The target is 7,8-dihydroneopterin aldolase from Hyphomicrobiales.

Target sequence: MKGVIDIVGLVLFAKHGVLDEEARIGQRFILDIKLEADVTEAVKHDRLADTVDYGEVVAVTESIFRGKRFYLIEAAAAHVASGILAHFPAVTNVRVTVKKPSAPISAVFDYVATTVERRRDG

Starting minibinder sequence: GSLERLLLLLIQFLQNYAKYVKEKKKSKSTVKIKYRFTKDGVTVKVYIYDSKGKETGYKEFKQKLPKKDKDKEKLYDFVENIQEYLENRIR

Here is the predicted structure of the unmutated complex.
Amino acid sequence: MKGVIDIVGLVLFAKHGVLDEEARIGQRFILDIKLEADVTEAVKHDRLADTVDYGEVVAVTESIFRGKRFYLIEAAAAHVASGILAHFPAVTNVRVTVKKPSAPISAVFDYVATTVERRRDG
Amino acid sequence: GSLERLLLLLIQFLQNYAKYVKEKKKSKSTVKIKYRFTKDGVTVKVYIYDSKGKETGYKEFKQKLPKKDKDKEKLYDFVENIQEYLENRIR
């Protein structure tokens, strides 16, 4: 049985971006994460140990997202996706969206964003 | 000038930081950040209100504009000081 686990609206503070101001001061980002995993045993036995613990996914995501600075939000999103696959063997697919509400662009918008999707086989 | 554009960007980042702190702490406070350029620099005023609209915090921060682009570290320090106030005062 394939299951989908969503973490929506995860707010993280990080220093991604090309500007010195972004690197020094940082800004708020919003992440959405969609995982696919086999949930057969979790549904059958109703045990936390049989599923992907979304509390651990959040902790790992924060560590990965903040652990290295990237100029591009695409690179940050890909780094998170790869790290999730590496830390959670049961995950077969991960989609990471990184939203940047304070992008330093002379225009009016809610945010700029990117979405990266990674499958375990490539 | 370019320093004024930098200050406006830093104030925008500061407002974004206040939002982040509120979300992290699940605070129901309201934060207002006002600024005014003066002939010598910038004044930033931070107002904090509780969920009933009562003022629970206020602080004024002043910074002289640096004369050279290499001195913009002072602007970064200025913003970081305000971030520290927000972190400590938003509940």

Every structure and binding outcome here comes from a computational prediction, and none has been measured at the bench.

## Variant 1: F13E

F13E on the binder sends predicted binding far below that of the starting design, our first template. Binder F13, on helix 1, lies against target E21, E22, I25 and S102, and with glutamate there the model finds no convincing complex. The likely trouble is that a broad nonpolar ring gives way to a negative charge beside the target's own glutamates. F13 stays.

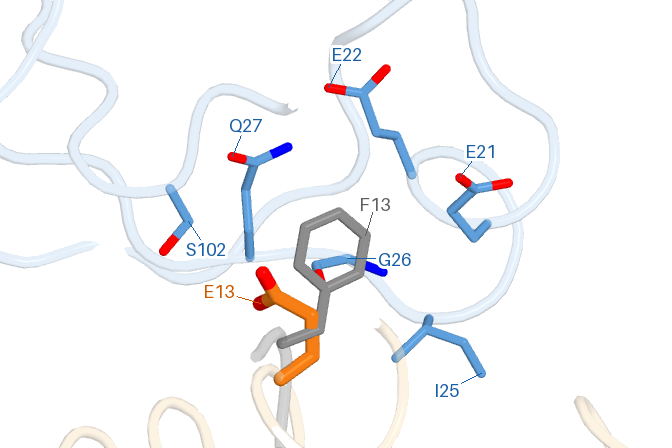
F13E near target E21, E22, I25 and S102, with the old side chain in gray, the new one in orange and target residues in blue. These views use one predicted model apiece and draw its polar contacts as dashes; the text goes by what most predictions agree on, which may be fewer bonds.

## Variant 2: E73Y+Y76R

Introducing E73Y+Y76R is predicted to lower binding sharply. On binder helix 2, E73 forms a salt bridge with target R24, while Y76 rests on target E21 and R24. The variant cannot be placed reliably. Removing the acidic partner of R24 and adding a positive charge nearby could both hurt, but their effects cannot be separated here. Neither change is kept.

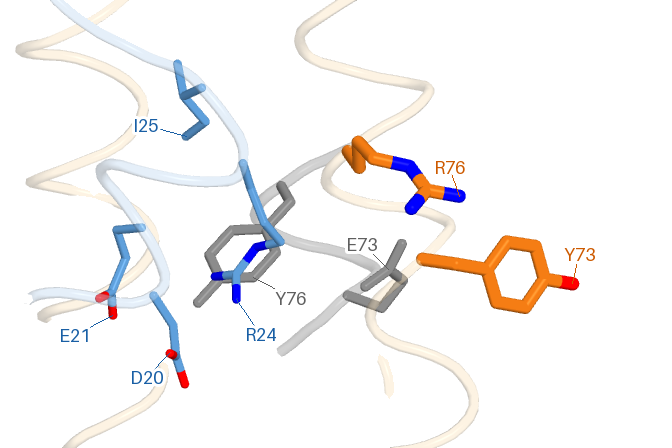
E73Y+Y76R beside target D20, E21, R24 and I25.

## Variant 3: L9Y

There is reason to expect that L9Y makes binding weaker. L9, on binder helix 1, touches target E21 and P104, and with tyrosine the docking becomes uncertain. A long, rigid ring with a polar tip may fit this spot less well than an aliphatic side chain. The template is unchanged.

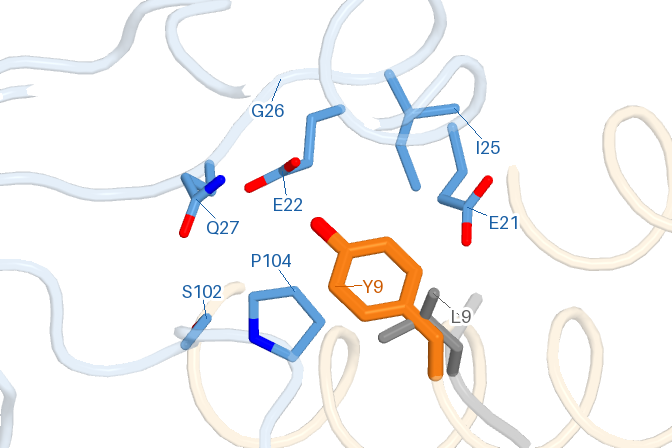
L9Y among target residues including E21, S102 and P104.

## Variant 4: L9I+Q12I

L9I+Q12I likely gives a better binder than the template. On helix 1, I9 keeps the leucine's contact with target P104 but lets go of E21. Binder Q12 only grazes target S102, whereas I12 settles against it. Compact nonpolar side chains seem to suit this target loop, although neither change can take the credit alone. Both go into the new template.

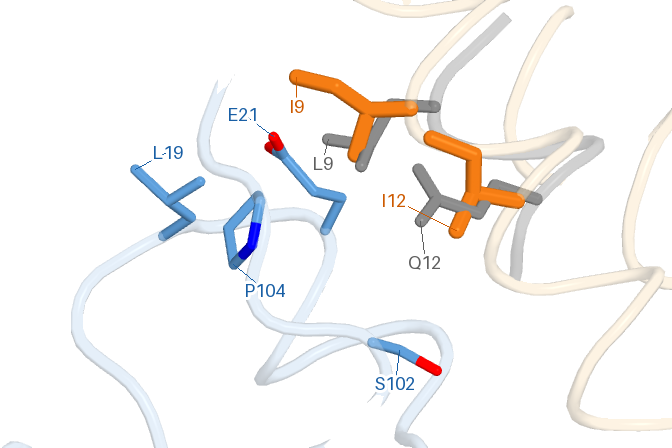
L9I+Q12I with target L19, E21, S102 and P104.

## Variant 5: Y20H

Relative to the template, Y20H makes the modelled interaction much weaker. Y20, on binder helix 1, covers target strand residues V11, F13 and R28, and the histidine variant has no well-defined binding mode. Histidine is smaller and more polar, so it probably covers the valine, the phenylalanine and the arginine's aliphatic stem poorly. Y20 is retained.

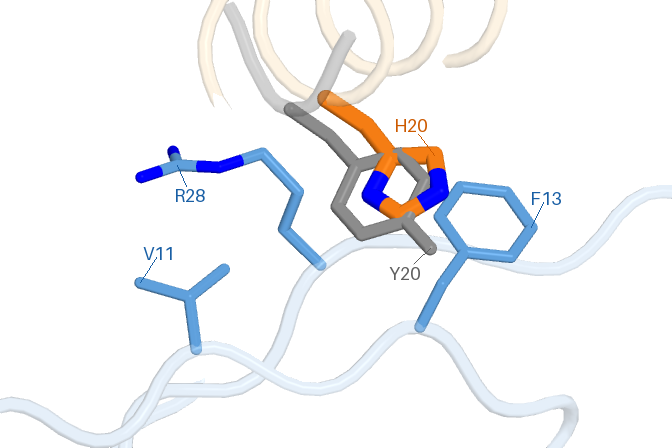
Y20H facing target V11, F13 and R28.

## Variant 6: E73H+V79E

With E73H+V79E on the binder, computed binding is far down. In the template, helix 2 uses E73 to pair with target R24 and V79 to contact target I25. The variant's placement is too doubtful to read contacts from. A mostly neutral histidine would give up the salt bridge, and glutamate would press a charge against a hydrophobic side chain. Either could be responsible, and both are dropped.

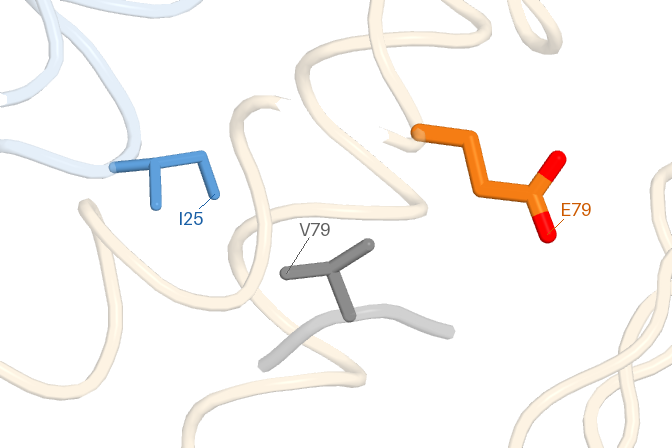
V79E beside target I25, with the variant laid onto the template's pose.

## Variant 7: Y17V+V79W

Introducing Y17V+V79W is expected to cut binding severely. Y17 on binder helix 1 meets the target's F13, and V79 on helix 2 meets target I25. No trustworthy complex emerges once they are replaced. Valine may be too short to reach the target's ring, or tryptophan too bulky for the space by I25. The template stands.

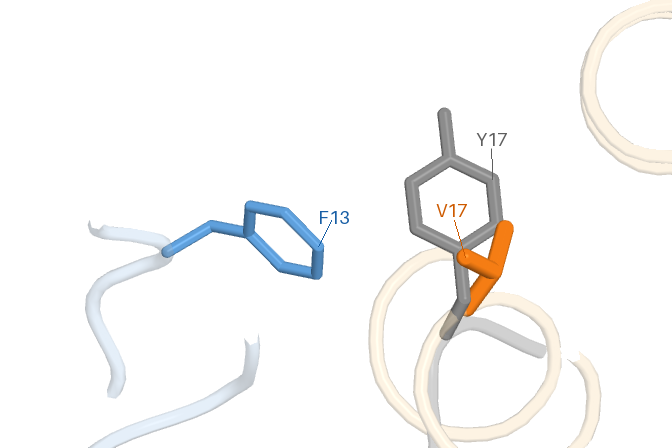
Y17V next to the target's F13.

## Variant 8: Y17N+K19G

We can expect Y17N+K19G to make binding much weaker. Both changes are on helix 1, where Y17 contacts target F13 and K19 lies along target R28 despite their like charges. The model cannot dock this variant with confidence. Any relief of repulsion is presumably outweighed by losing the aromatic contact, by glycine loosening the helix, or by both. Neither change carries forward.

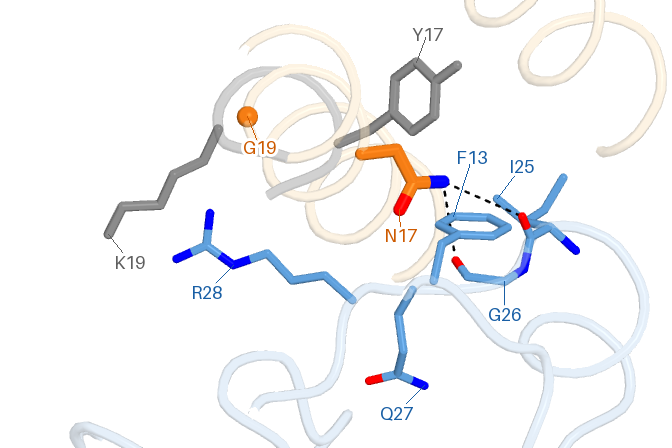
Y17N+K19G near target F13, Q27 and R28.

## Variant 9: E23Q

E23Q likely yields a poorer binder than the template. E23, on helix 1, touches target V11 and forms a salt bridge with target R28. Glutamine keeps the V11 contact but loses the bridge. Binder N16 gains contact with R28, including a hydrogen bond to its backbone, yet this apparently does not compensate. Since the two side chains are nearly the same shape, the charge seems to be what counts, and E23 stays.

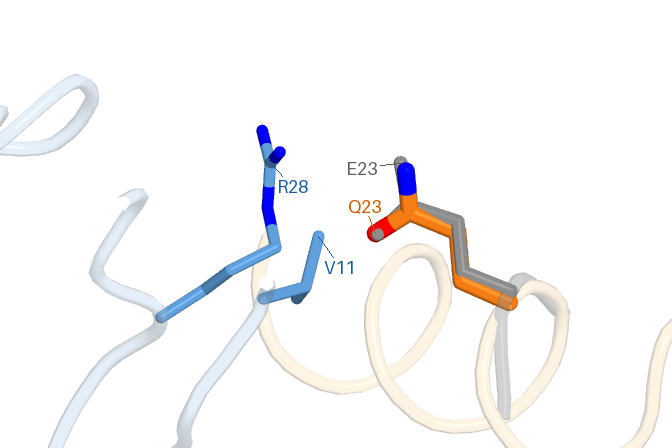
E23Q with target V11 and R28.

## Variant 10: L6S

Compared with the template, L6S makes the predicted interaction stronger. Near the start of helix 1, leucine simply leans on target E21, whereas serine hydrogen-bonds to it. The surroundings adjust too: binder L10 comes into contact with target E21 and I25, and binder K72 switches its salt bridge from target D20 to E21. A small hydroxyl plausibly suits the carboxylate better than a hydrocarbon does. This variant becomes the template.

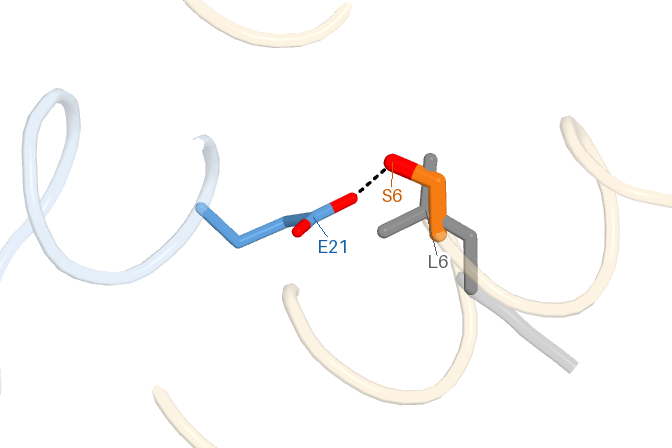
L6S beside target E21.

## Variant 11: Y76I

Y76I on the binder brings predicted binding down steeply. From helix 2, Y76 spreads across target E21, R24 and I25, and with isoleucine the complex is no longer credibly defined. As isoleucine is itself hydrophobic, the position probably needs the reach and flat face of the ring. That reading also fits the earlier loss with E73Y+Y76R. Y76 is kept.

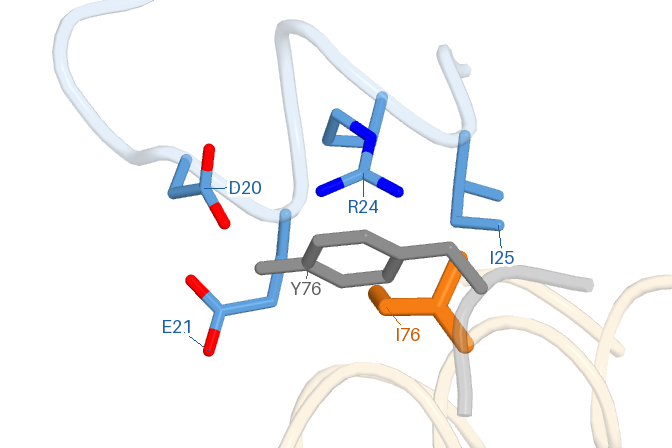
Y76I against target D20, E21, R24 and I25.

## Variant 12: N16S

Introducing N16S is predicted to raise binding by a large margin. In the template, N16 on helix 1 touches target S102 and hydrogen-bonds to it. Serine instead bonds to the backbone of target R28. The shorter side chain may let the helix sit more snugly on the target strand. However, asparagine also reaches that backbone in the starting design and in E23Q, so the bond alone does not explain the gain. S16 joins the template.

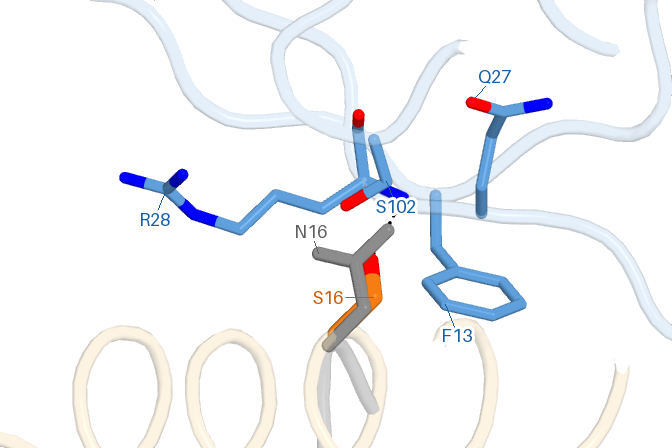
N16S among target F13, Q27, R28 and S102.

## Variant 13: F13L

F13L can be expected to make binding neither stronger nor weaker. Binder F13 now contacts target E21, E22, I25, G26, Q27 and S102, and leucine holds all but G26 and S102. Elsewhere, binder S16 picks up target Q27 and a hydrogen bond to S102, binder E23 nestles against target R28, and binder Y76 loses target I25. Set beside F13E, this suggests that nonpolar bulk matters more here than aromaticity. The template keeps F13.

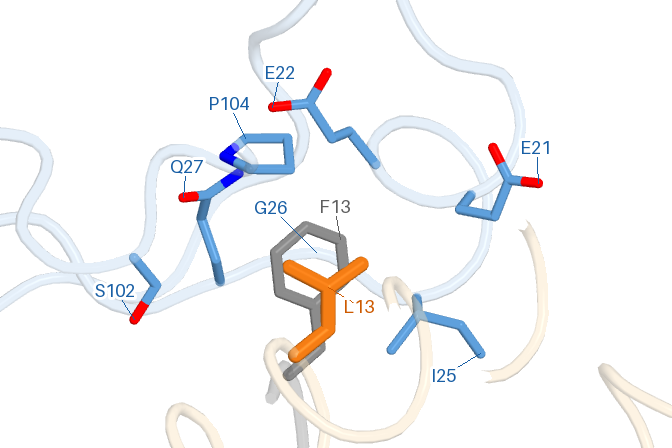
F13L surrounded by target E21, E22, I25, G26, Q27 and S102.

## Variant 14: K72R

K72R in the binder is likely on par with the template. On helix 2, arginine makes the same salt bridge to target E21 as lysine, and binder I12 recovers a contact with target S102 that has lapsed in the template. Either positive side chain appears to serve, so K72 remains.

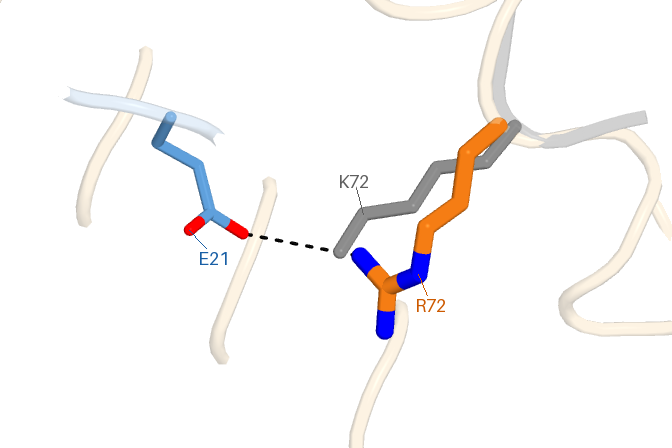
K72R next to target E21.

## Variant 15: Y17F

Relative to the template, Y17F leaves the modelled interaction about as strong. Phenylalanine on helix 1 meets the target's F13 just as tyrosine does, so the hydroxyl looks dispensable. A need for the ring would fit the losses with valine and asparagine, though each of those comes with a second change. The template retains Y17.

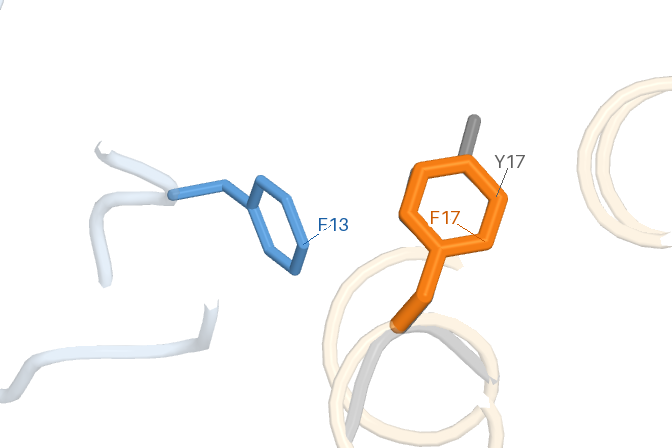
Y17F facing the target's F13.

## Variant 16: F13K+K72N

F13K+K72N on the binder puts computed binding far below the template's. The changes place a charge where binder F13 nestles among target E21, E22, I25 and their neighbours, and remove the charge that binder K72 pairs with target E21. No dependable arrangement is predicted. Lysine may be a poor substitute for a nonpolar side chain even with acids nearby, but the missing salt bridge could also contribute. Both changes are discarded.

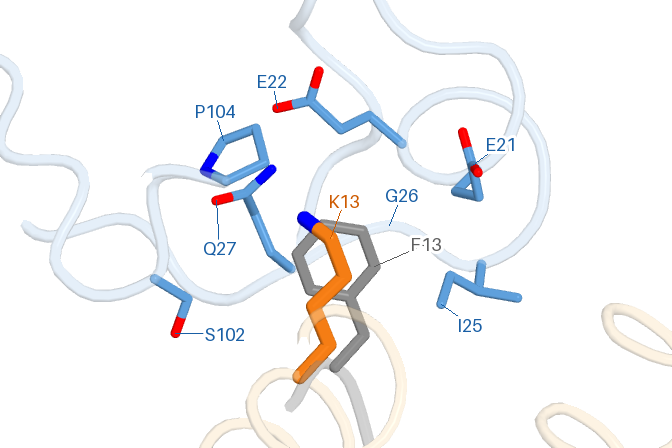
F13K near target E21, E22, I25 and S102.

## Variant 17: E80Q

Introducing E80Q is predicted to leave binding intact. E80, on helix 2, pairs with target R24 in the starting design, but in the template it only rests on target I25. Glutamine preserves that contact and adds a hydrogen bond to the R24 backbone, with no clear benefit. The charge seems unnecessary here, and the template stays as it is.

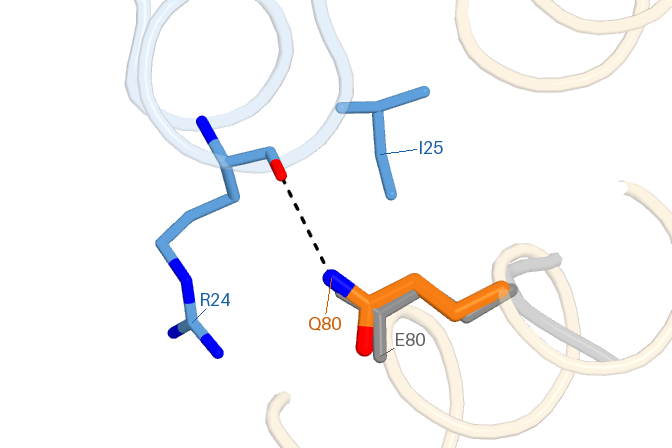
E80Q with target R24 and I25.

## The final design and what the target favors

The best design is variant 12, which carries L6S+L9I+Q12I+N16S. It is predicted to bind far better than the start, and its interface is modelled with confidence.

Final sequence: GSLERSLLILIIFLQSYAKYVKEKKKSKSTVKIKYRFTKDGVTVKVYIYDSKGKETGYKEFKQKLPKKDKDKEKLYDFVENIQEYLENRIR

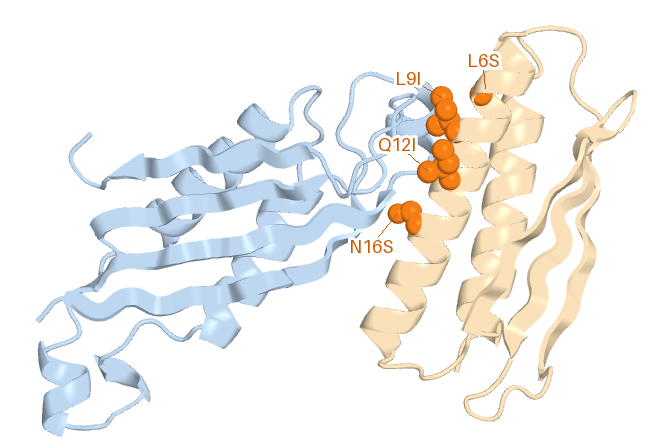
The whole final complex, with the target in pale blue, the binder in pale orange and the side chains changed by L6S+L9I+Q12I+N16S as orange spheres.

The predictions favor an interface built on large nonpolar or aromatic side chains. Binder position 13 takes phenylalanine or leucine against target E21, E22 and I25. Binder Y76 spans the target helix from D20 to I25, with binder L10 and V79 also meeting I25. Over the target strands, binder Y20 covers V11, L12, F13 and R28, and either tyrosine or phenylalanine serves at position 17. Isoleucines at binder positions 9 and 12 are favored as a pair near the target's S102 and P104.

Around these, the predictions favor small hydrogen-bonding residues and complementary charges. Serine suits binder position 6, facing target E21, and especially position 16, facing the backbone of target R28. Binder position 23 does better with an acid opposite R28, position 72 accepts lysine or arginine opposite E21, and position 80 needs no charge. Binder E73 pairs with target R24 and seems worth keeping, though it is never changed alone.

The predictions disfavor glutamate at binder position 13, tyrosine at 9, histidine at 20 and isoleucine at 76. With less certainty, because the evidence comes from paired changes, they also argue against lysine at 13, arginine at 76, losing the ring at 17, glycine at 19, and a charged or very bulky side chain at 79.